The target was the iron-sulfur-dependent beta subunit of L-serine ammonia-lyase from Eubacteriales, or possibly one domain of it.

Target sequence: MDVSIFSVLGPVMIGPSSSHTAGAARLSKAAARIAGGRIKKVSFGLHGSFAKTYKGHATDKALLAGVLGLDEQDENIIRSYELADKSGLKYEFYTTDLGDVHENSVKMDFLMQDGRTVSVTGSSVGGGEIEILEKRYDSLF

Starting nanobody binder, numbered sequentially along the chain: DVQLVESGGGLVQPGGSLRLSCAASESIVPDNSMAWYRQGPGEQRELVAVIFVHGGTIYADSVKGRFTISRDNAKNMVYLLMSNLRPEDTAVYYCNRIRRGPWGQGTQVTVSS

Here is the predicted structure of the unmutated complex.
């Protein structure tokens, strides 16, 4: 029997995540905190190295996991799409050029359950560290 | 470390209701997905319900439609409203962030006919 979503979410020992994956998850979790509420949909605009490498480094799953409020552990990250789908979080990923910013940058556009919109742009700058570059509230993405 | 204090358990008859509460010593509830787990006699701890930061919820099939997980971010609290309780719901109930220790003491729920 394949591992069920509840088996993955239960108490289990898991290994450390990579610093690249951890940074992405920390960045999106910080962005979700800045959005400040219940999120209906998140749209990720991937820049530079994130856009070029996300599939090979699980960046898309890590970004989604952070918005879901998960630990940056690898086991939870590998199931982020399944968790988002089952919990009703809407999401999309696209590539974009954010201009003169760090290669590991992403724009995160949140549509909140109460109708507010919040946009957060940030970067994963190495060693799991993050920078928030811009915040916009109730903007047209 | 975060300290978790579960409360609200007790002895109820089948078909009864209880509301469990979870208090955390640090402000973790607003930033984290939270879950209720339970451990029955001689069993492993199992996931019962999850509430995600975005507000979505997931329930184990055995409790779906009977249990409701909720949170109060301002109070840093998580709740589990249990209704139509059955003897098989008898367990120690724990709250935590997903896949995190350490655990609190839990709160005993006993459903006895």
């Amino acid at each position: 029997m394949d591992v069920s979503i509840f088996s993955v979410l239960g108490p289990v020992m898991i290994g450390p995540s990579s610093s690249h994956t951890a940074g992405a998850a920390r960045l999106s979790k910080a962005a979700a905190r800045i959005a400040g509420g219940r999120i209906k949909k998140v749209s990720f605009g991937l820049h530079g190295s994130f856009a070029k490498t996300y599939k090979g480094h699980a960046t898309d799953k890590a970004l989604l996991a952070g918005v879901l409020g998960l630990d940056e552990q690898d086991e939870n990250i590998i199931r982020s799409y399944e968790l988002a789908d089952k919990s009703g979080l809407k999401y999309e990923f696209y590539t974009t050029d954010l201009g003169d910013v760090h290669e590991n940058s992403v724009k995160m556009d949140f549509l909140m359950q109460d109708g507010r919109t919040v946009s957060v742009t940030g970067s994963s700058v190495g060693g799991g560290e993050i920078e928030i570059l811009e915040k916009r509230y109730d903007s047209l993405f | 470390d975060v300290q978790l204090v579960e409360s609200g358990g007790g002895l109820v008859q089948p078909g009864g209701s209880l509301r469990l509460s979870c208090a955390a010593s640090e402000s973790i509830v607003p930033d984290n997905s939270m879950a209720w787990y339970r451990q029955g006699p001689g069993e492993q701890r199992e996931l019962v319900a999850v509430i995600f930061v975005h507000g979505g919820t997931i329930y184990a099939d055995s409790v779906k439609g009977r249990f409701t997980i909720s949170r109060d971010n301002a109070k840093n609290m998580v709740y589990l409203l249990m209704s139509n309780l059955r003897p098989e719901d008898t367990a120690v109930y724990y709250c935590n962030r997903i896949r995190r220790g350490p655990w609190g003491q839990g709160t005993q729920v006993t459903v006895s006919s």

Binding was never measured; all structures and effects described here were computed predictions.

Step 1 introduced F52A/G55P into the binder's CDR2, and the likely result was much worse binding. F52 had rested against target L68, L83 and S87, while G55 only grazed target R38. The variant could not be placed reliably on the target. Either the loss of the aromatic ring or the backbone restriction imposed by proline could have been responsible. The starting design remained the template.

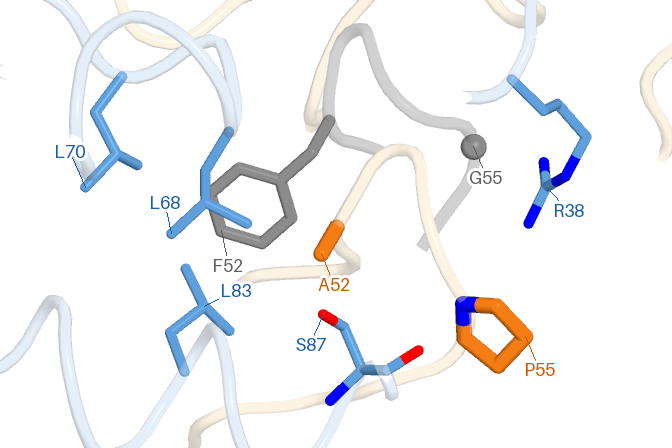
F52A/G55P near target R38, L68, L83 and S87, with old side chains in gray, new ones in orange and target residues in blue. The close-ups each come from a single predicted structure, whose polar contacts are dashed; the text goes by what most predictions agree on, which may be fewer bonds.

In step 2, with I98F in CDR3, the predicted interaction with the target was strengthened. I98 had touched target L9, whereas F98 lay against target L70, N76 and L83, and binder V53 gained a backbone-to-backbone hydrogen bond with target L68. The larger ring probably extended the hydrophobic contact that binder F52 already made at target L83. This variant became the template.

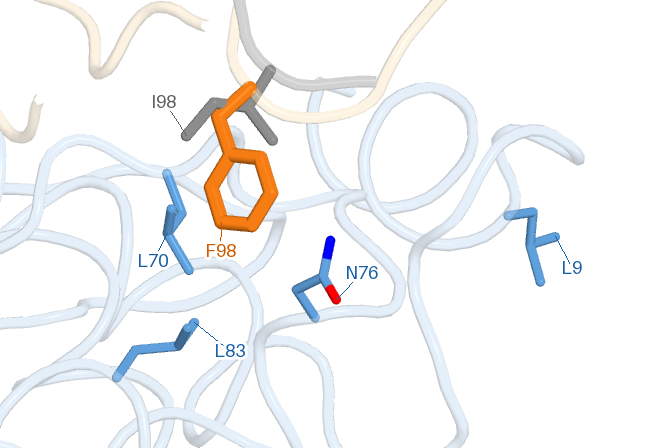
I98F with target L9, L70, N76 and L83.

The step 3 mutant, F52Y, was classified by prediction as strongly affinity-reducing. The phenylalanine had contacted target L68, L83 and S87, but with tyrosine no dependable binding mode emerged. Since the two differ only by a hydroxyl, this largely nonpolar site may have lacked the room or a hydrogen-bond partner for it. The mutation was dropped.

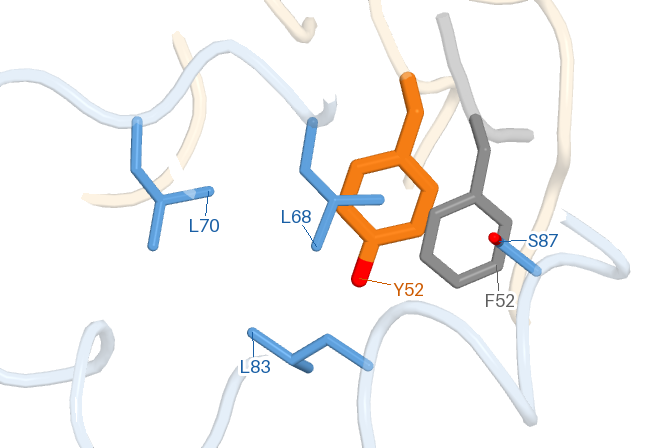
F52Y with target L68, L70, L83 and S87.

Step 4, V53R/I58F in the binder, weakened modelled binding to the target. R53 kept the valine's contacts with target L68 and G69, added packing on A32, and hydrogen-bonded to the target backbone at A32 and G37. F58, however, retained only K86 of the target L83, K86 and S87 surface that I58 had covered. That loss may have outweighed the new bonds, although the mutations were not tested separately. Neither was kept.

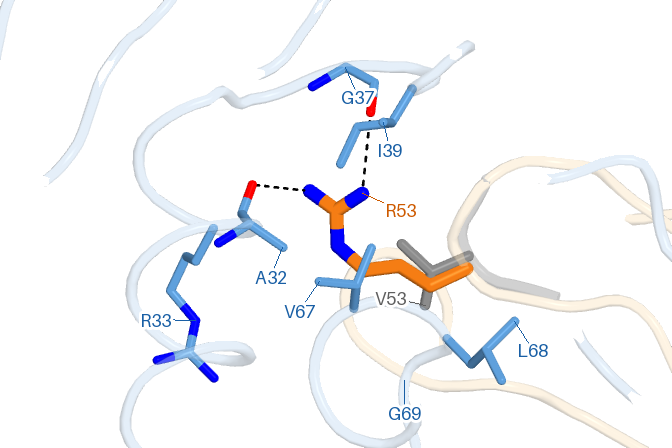
V53R with target A32, G37, L68 and G69.

For binding to the target, F52E in step 5 was predicted to be highly detrimental. The ring that had lain against target L68, L83 and S87 was gone, and the binder's position became uncertain. Burying a carboxylate beside leucines means stripping away its water with little in return, which plausibly explained the result. The template kept F52.

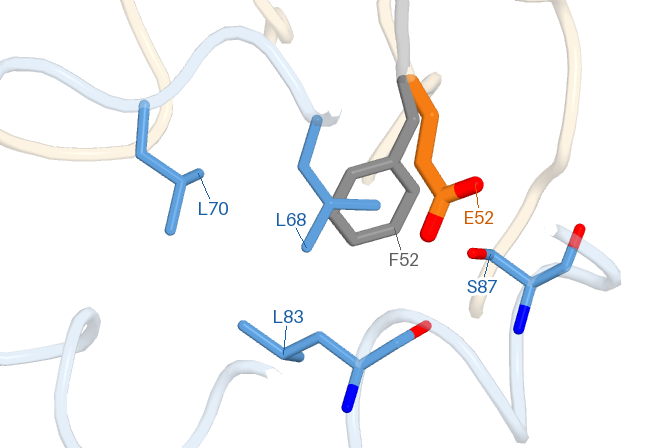
F52E laid onto the template's pose, with target L68, L70, L83 and S87.

Had H54Y/F98Y from step 6 been adopted, the target would have been held far more weakly, according to the prediction. In the template, H54 sat against target I39, S87 and L89 and hydrogen-bonded to both the side chain and backbone of S87, while F98 contacted target L70, N76 and L83. The variant gave no trustworthy complex. A larger ring at 54 could have disrupted those bonds, or a hydroxyl at 98 could have disturbed the packing; this step could not distinguish the two.

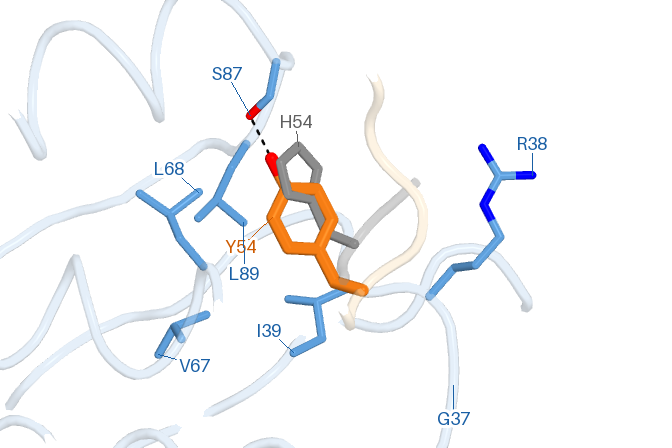
H54Y with target I39, L68, S87 and L89.

For R99T in step 7, the short answer was likely no change in binding. R99, in CDR3, had only brushed target D74, E75 and N76, and T99 settled against D74. Binder R100 meanwhile exchanged its salt bridge with target D71 for one with E75. The arginine at 99 thus appeared to contribute little despite its acidic surroundings. The template was unchanged.

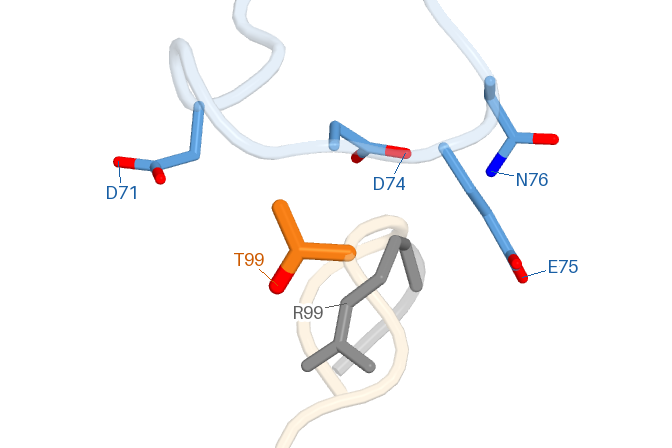
R99T with target D71, D74, E75 and N76.

In the R99L variant of step 8, the computed interaction with the target was weakened. L99 packed against target V8 and N76 in place of the arginine's glancing contacts, but the binder shifted. Its V53 lost the backbone hydrogen bond to target L68, and its F98 lost contact with target N76. The new packing seemingly came at the expense of more useful interactions, and R99 was retained.

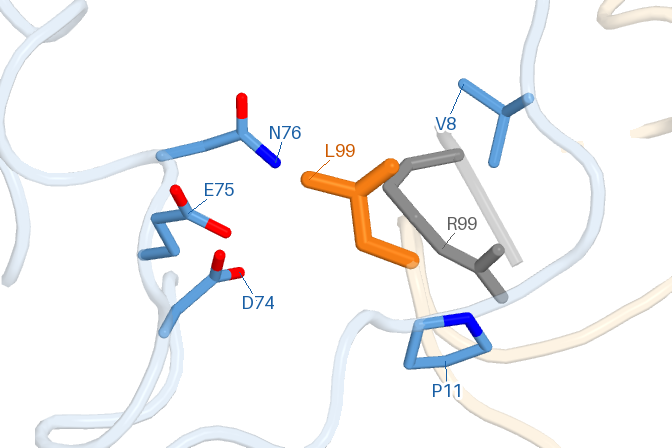
R99L with target V8, D74, E75 and N76.

The step 9 mutant, N32S/R99M, was classed as affinity-reducing in the prediction. N32, in CDR1, had hydrogen-bonded to target K29, whereas the shorter serine merely skimmed target G69. M99 lay against target N76, which the arginine had hardly reached. The lost hydrogen bond was a plausible cause, but a cost from methionine could not be excluded. Both mutations were discarded.

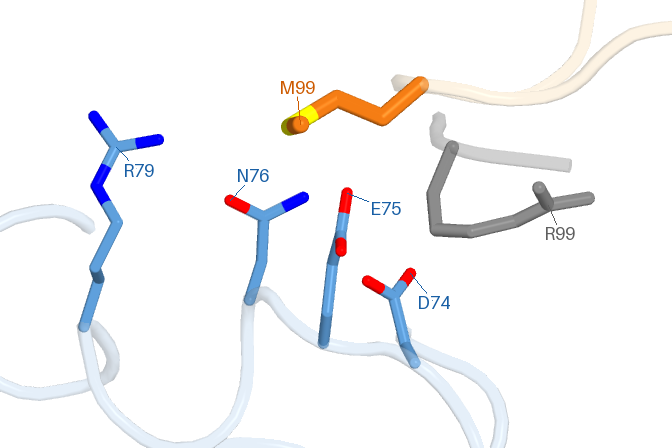
R99M with target D74, E75, N76 and R79.

Step 10, S33A in the binder's CDR1, greatly strengthened predicted binding to the target. S33 had made a side-chain hydrogen bond to the backbone of target L68 and a backbone-to-backbone bond with target G69; A33 kept only the latter. The contacts alone did not explain the gain. One possibility is that a methyl group was easier to bury here than a hydroxyl, whose hydrogen bond did not repay the loss of water. S33A joined I98F in the template.

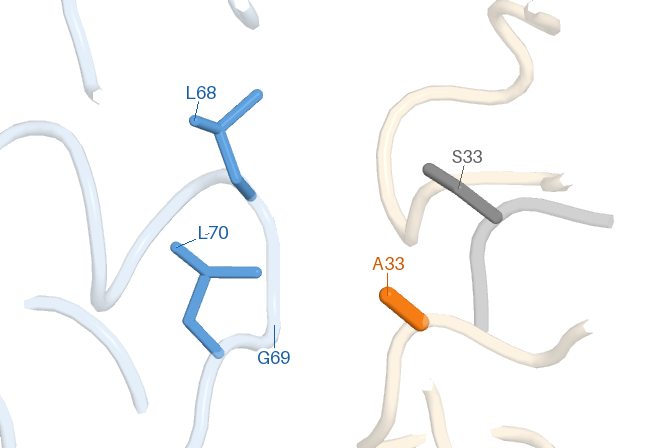
S33A with target L68, G69 and L70.

For binding to the target, F98Y/R99Y in step 11 was predicted to be neutral. In the current template, F98 contacted target L70 and L83, while Y98 contacted L70 and N76. R99 had rested on target N76, close to the like charge of target R79, and Y99 moved onto target D74. Relief of that repulsion may have offset the lost L83 contact, and the template stayed as it was. The tolerance of Y98 here suggested H54Y as the larger problem in step 6, although the backgrounds differed.

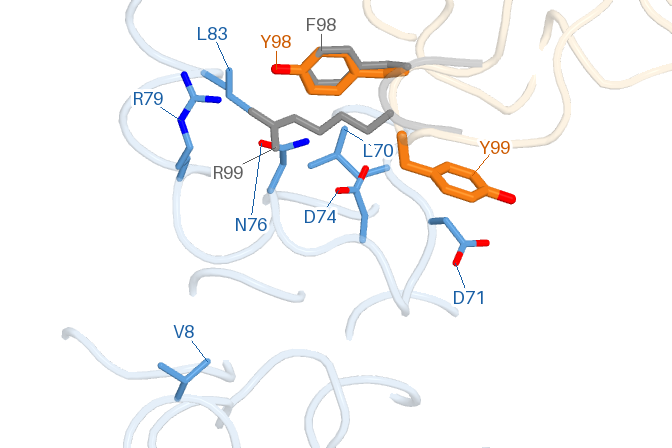
F98Y/R99Y with target L70, D74, N76, R79 and L83.

With P30A/V53A in step 12, the target was expected to be held more tightly. Neither proline nor alanine at binder position 30 made a persistent target contact. A53 gave up the valine's packing against target L68 and G69 but preserved the backbone hydrogen bond to L68. No new contact at either position accounted for the improvement, which could have come from an easier backbone fit at 53 or an altered CDR1 conformation. Both mutations were carried into the template.

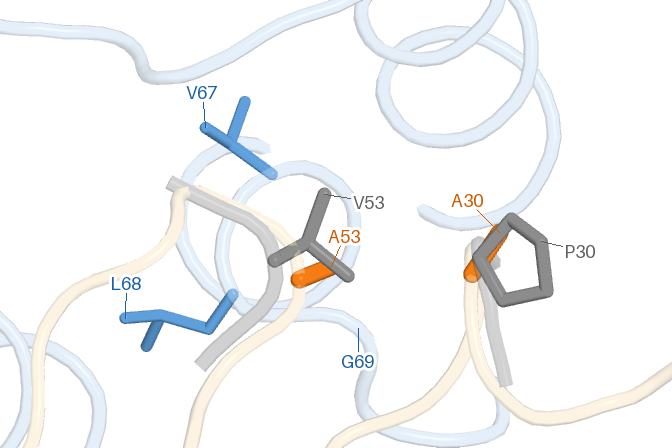
P30A/V53A with target V67, L68 and G69.

Step 13 tested F52L/R99M, and binding was, in short, likely worse. L52 still reached target L68 and L83 but lost the phenylalanine's contact with S87. M99 packed against target N76, where R99 had only grazed D74 and N76. Leucine may have filled the site less completely than the ring did, but R99M was also present in step 9 and could have contributed both times. Neither mutation was kept.

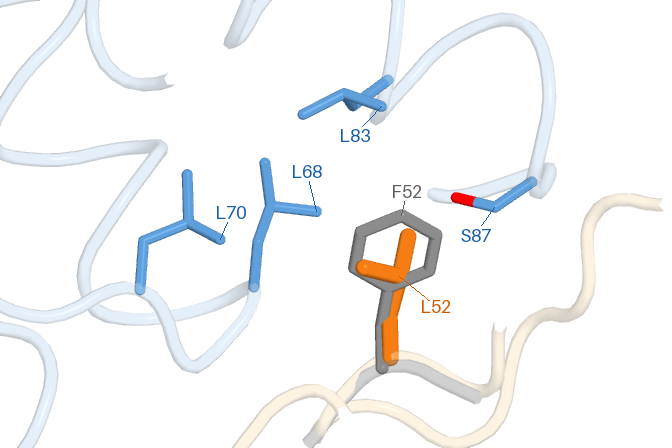
F52L with target L68, L70, L83 and S87.

In the A53V/G55Q variant of step 14, the modelled interaction with the target was greatly weakened. V53 made only marginal contact with target L68 and G69, without the alanine's backbone hydrogen bond. Q55 kept the glycine's backbone bond to target R38 and added packing against L68, S87 and L89. Binder H54 lost its hydrogen bond to the S87 side chain and its contact with L89, engaging target A32 and G37 instead, and binder D31 no longer packed against target R33. Since earlier templates had accommodated V53, the glutamine may have pushed H54 out of its site, though this was not isolated. The template was retained.

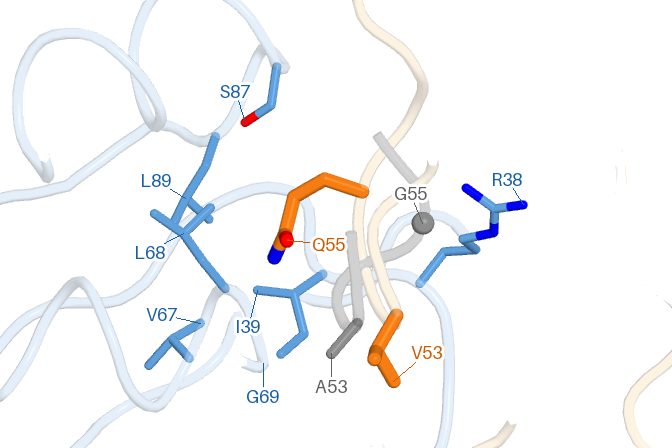
A53V/G55Q with target R38, L68, G69, S87 and L89.

The step 15 mutant, G56R, was predicted to be strongly affinity-reducing. G56, in CDR2, had scarcely touched target S87, yet with arginine there the binder found no reliable placement. The loop may have needed glycine's small size or backbone freedom, or the added charge may have been unfavorable near target K40. The mutation was rejected.

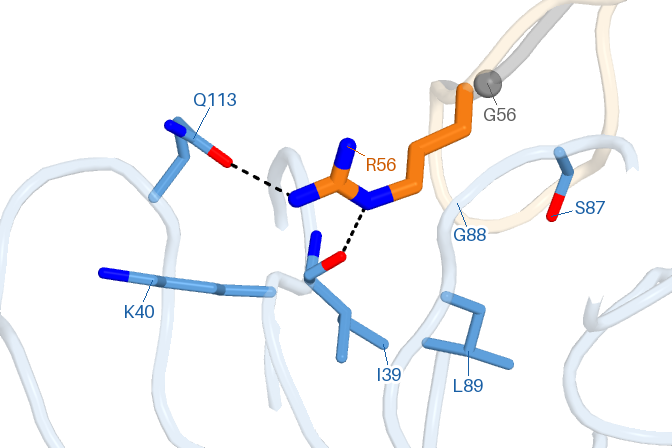
G56R with target K40, S87, G88 and L89.

The best design overall was the template from step 12, which carried P30A/S33A/V53A/I98F. It was predicted to bind far better than the starting design, and its interface was modelled with confidence.

Final sequence: DVQLVESGGGLVQPGGSLRLSCAASESIVADNAMAWYRQGPGEQRELVAVIFAHGGTIYADSVKGRFTISRDNAKNMVYLLMSNLRPEDTAVYYCNRFRRGPWGQGTQVTVSS

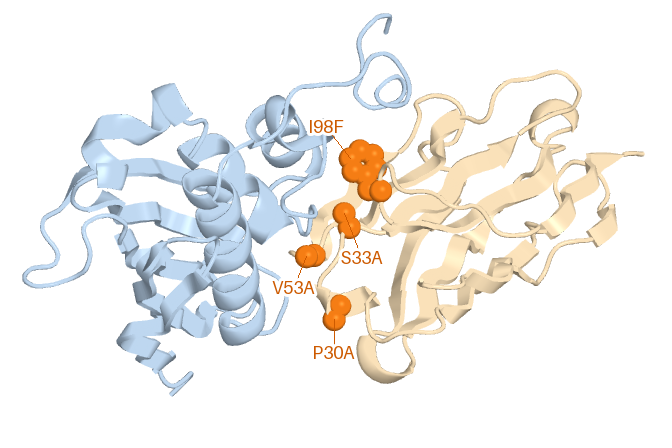
The whole final complex, with the target in pale blue, the binder in pale orange and the side chains that differ from the start as orange spheres.

Taken together, the predictions favored a binder that covered the target's hydrophobic L68, L70 and L83 patch with phenylalanines at 52 and 98, supported by isoleucine at 58 against target L83, K86 and S87. They favored small side chains where the two backbones hydrogen-bonded: alanine at 33 opposite target G69 and, less certainly because it arrived with P30A, alanine at 53 opposite target L68. Around this core, binder H54 fitted among target I39, L68, S87 and L89, hydrogen-bonding to I39 and S87. Binder D31 formed a salt bridge with target R33, N32 bonded to target K29, and the G55 backbone bonded to target R38, although none of these polar contacts was tested alone.

The predictions disfavored a hydroxyl or negative charge at binder position 52 and arginine at 56, and every variant that replaced F52, H54 or G55 fared worse. Position 99 tolerated threonine, and tyrosine alongside F98Y, but no variant there brought a gain, and those with leucine or methionine lost ground. Extra side-chain contacts were not favored when they came at the cost of the existing packing or backbone hydrogen bonds.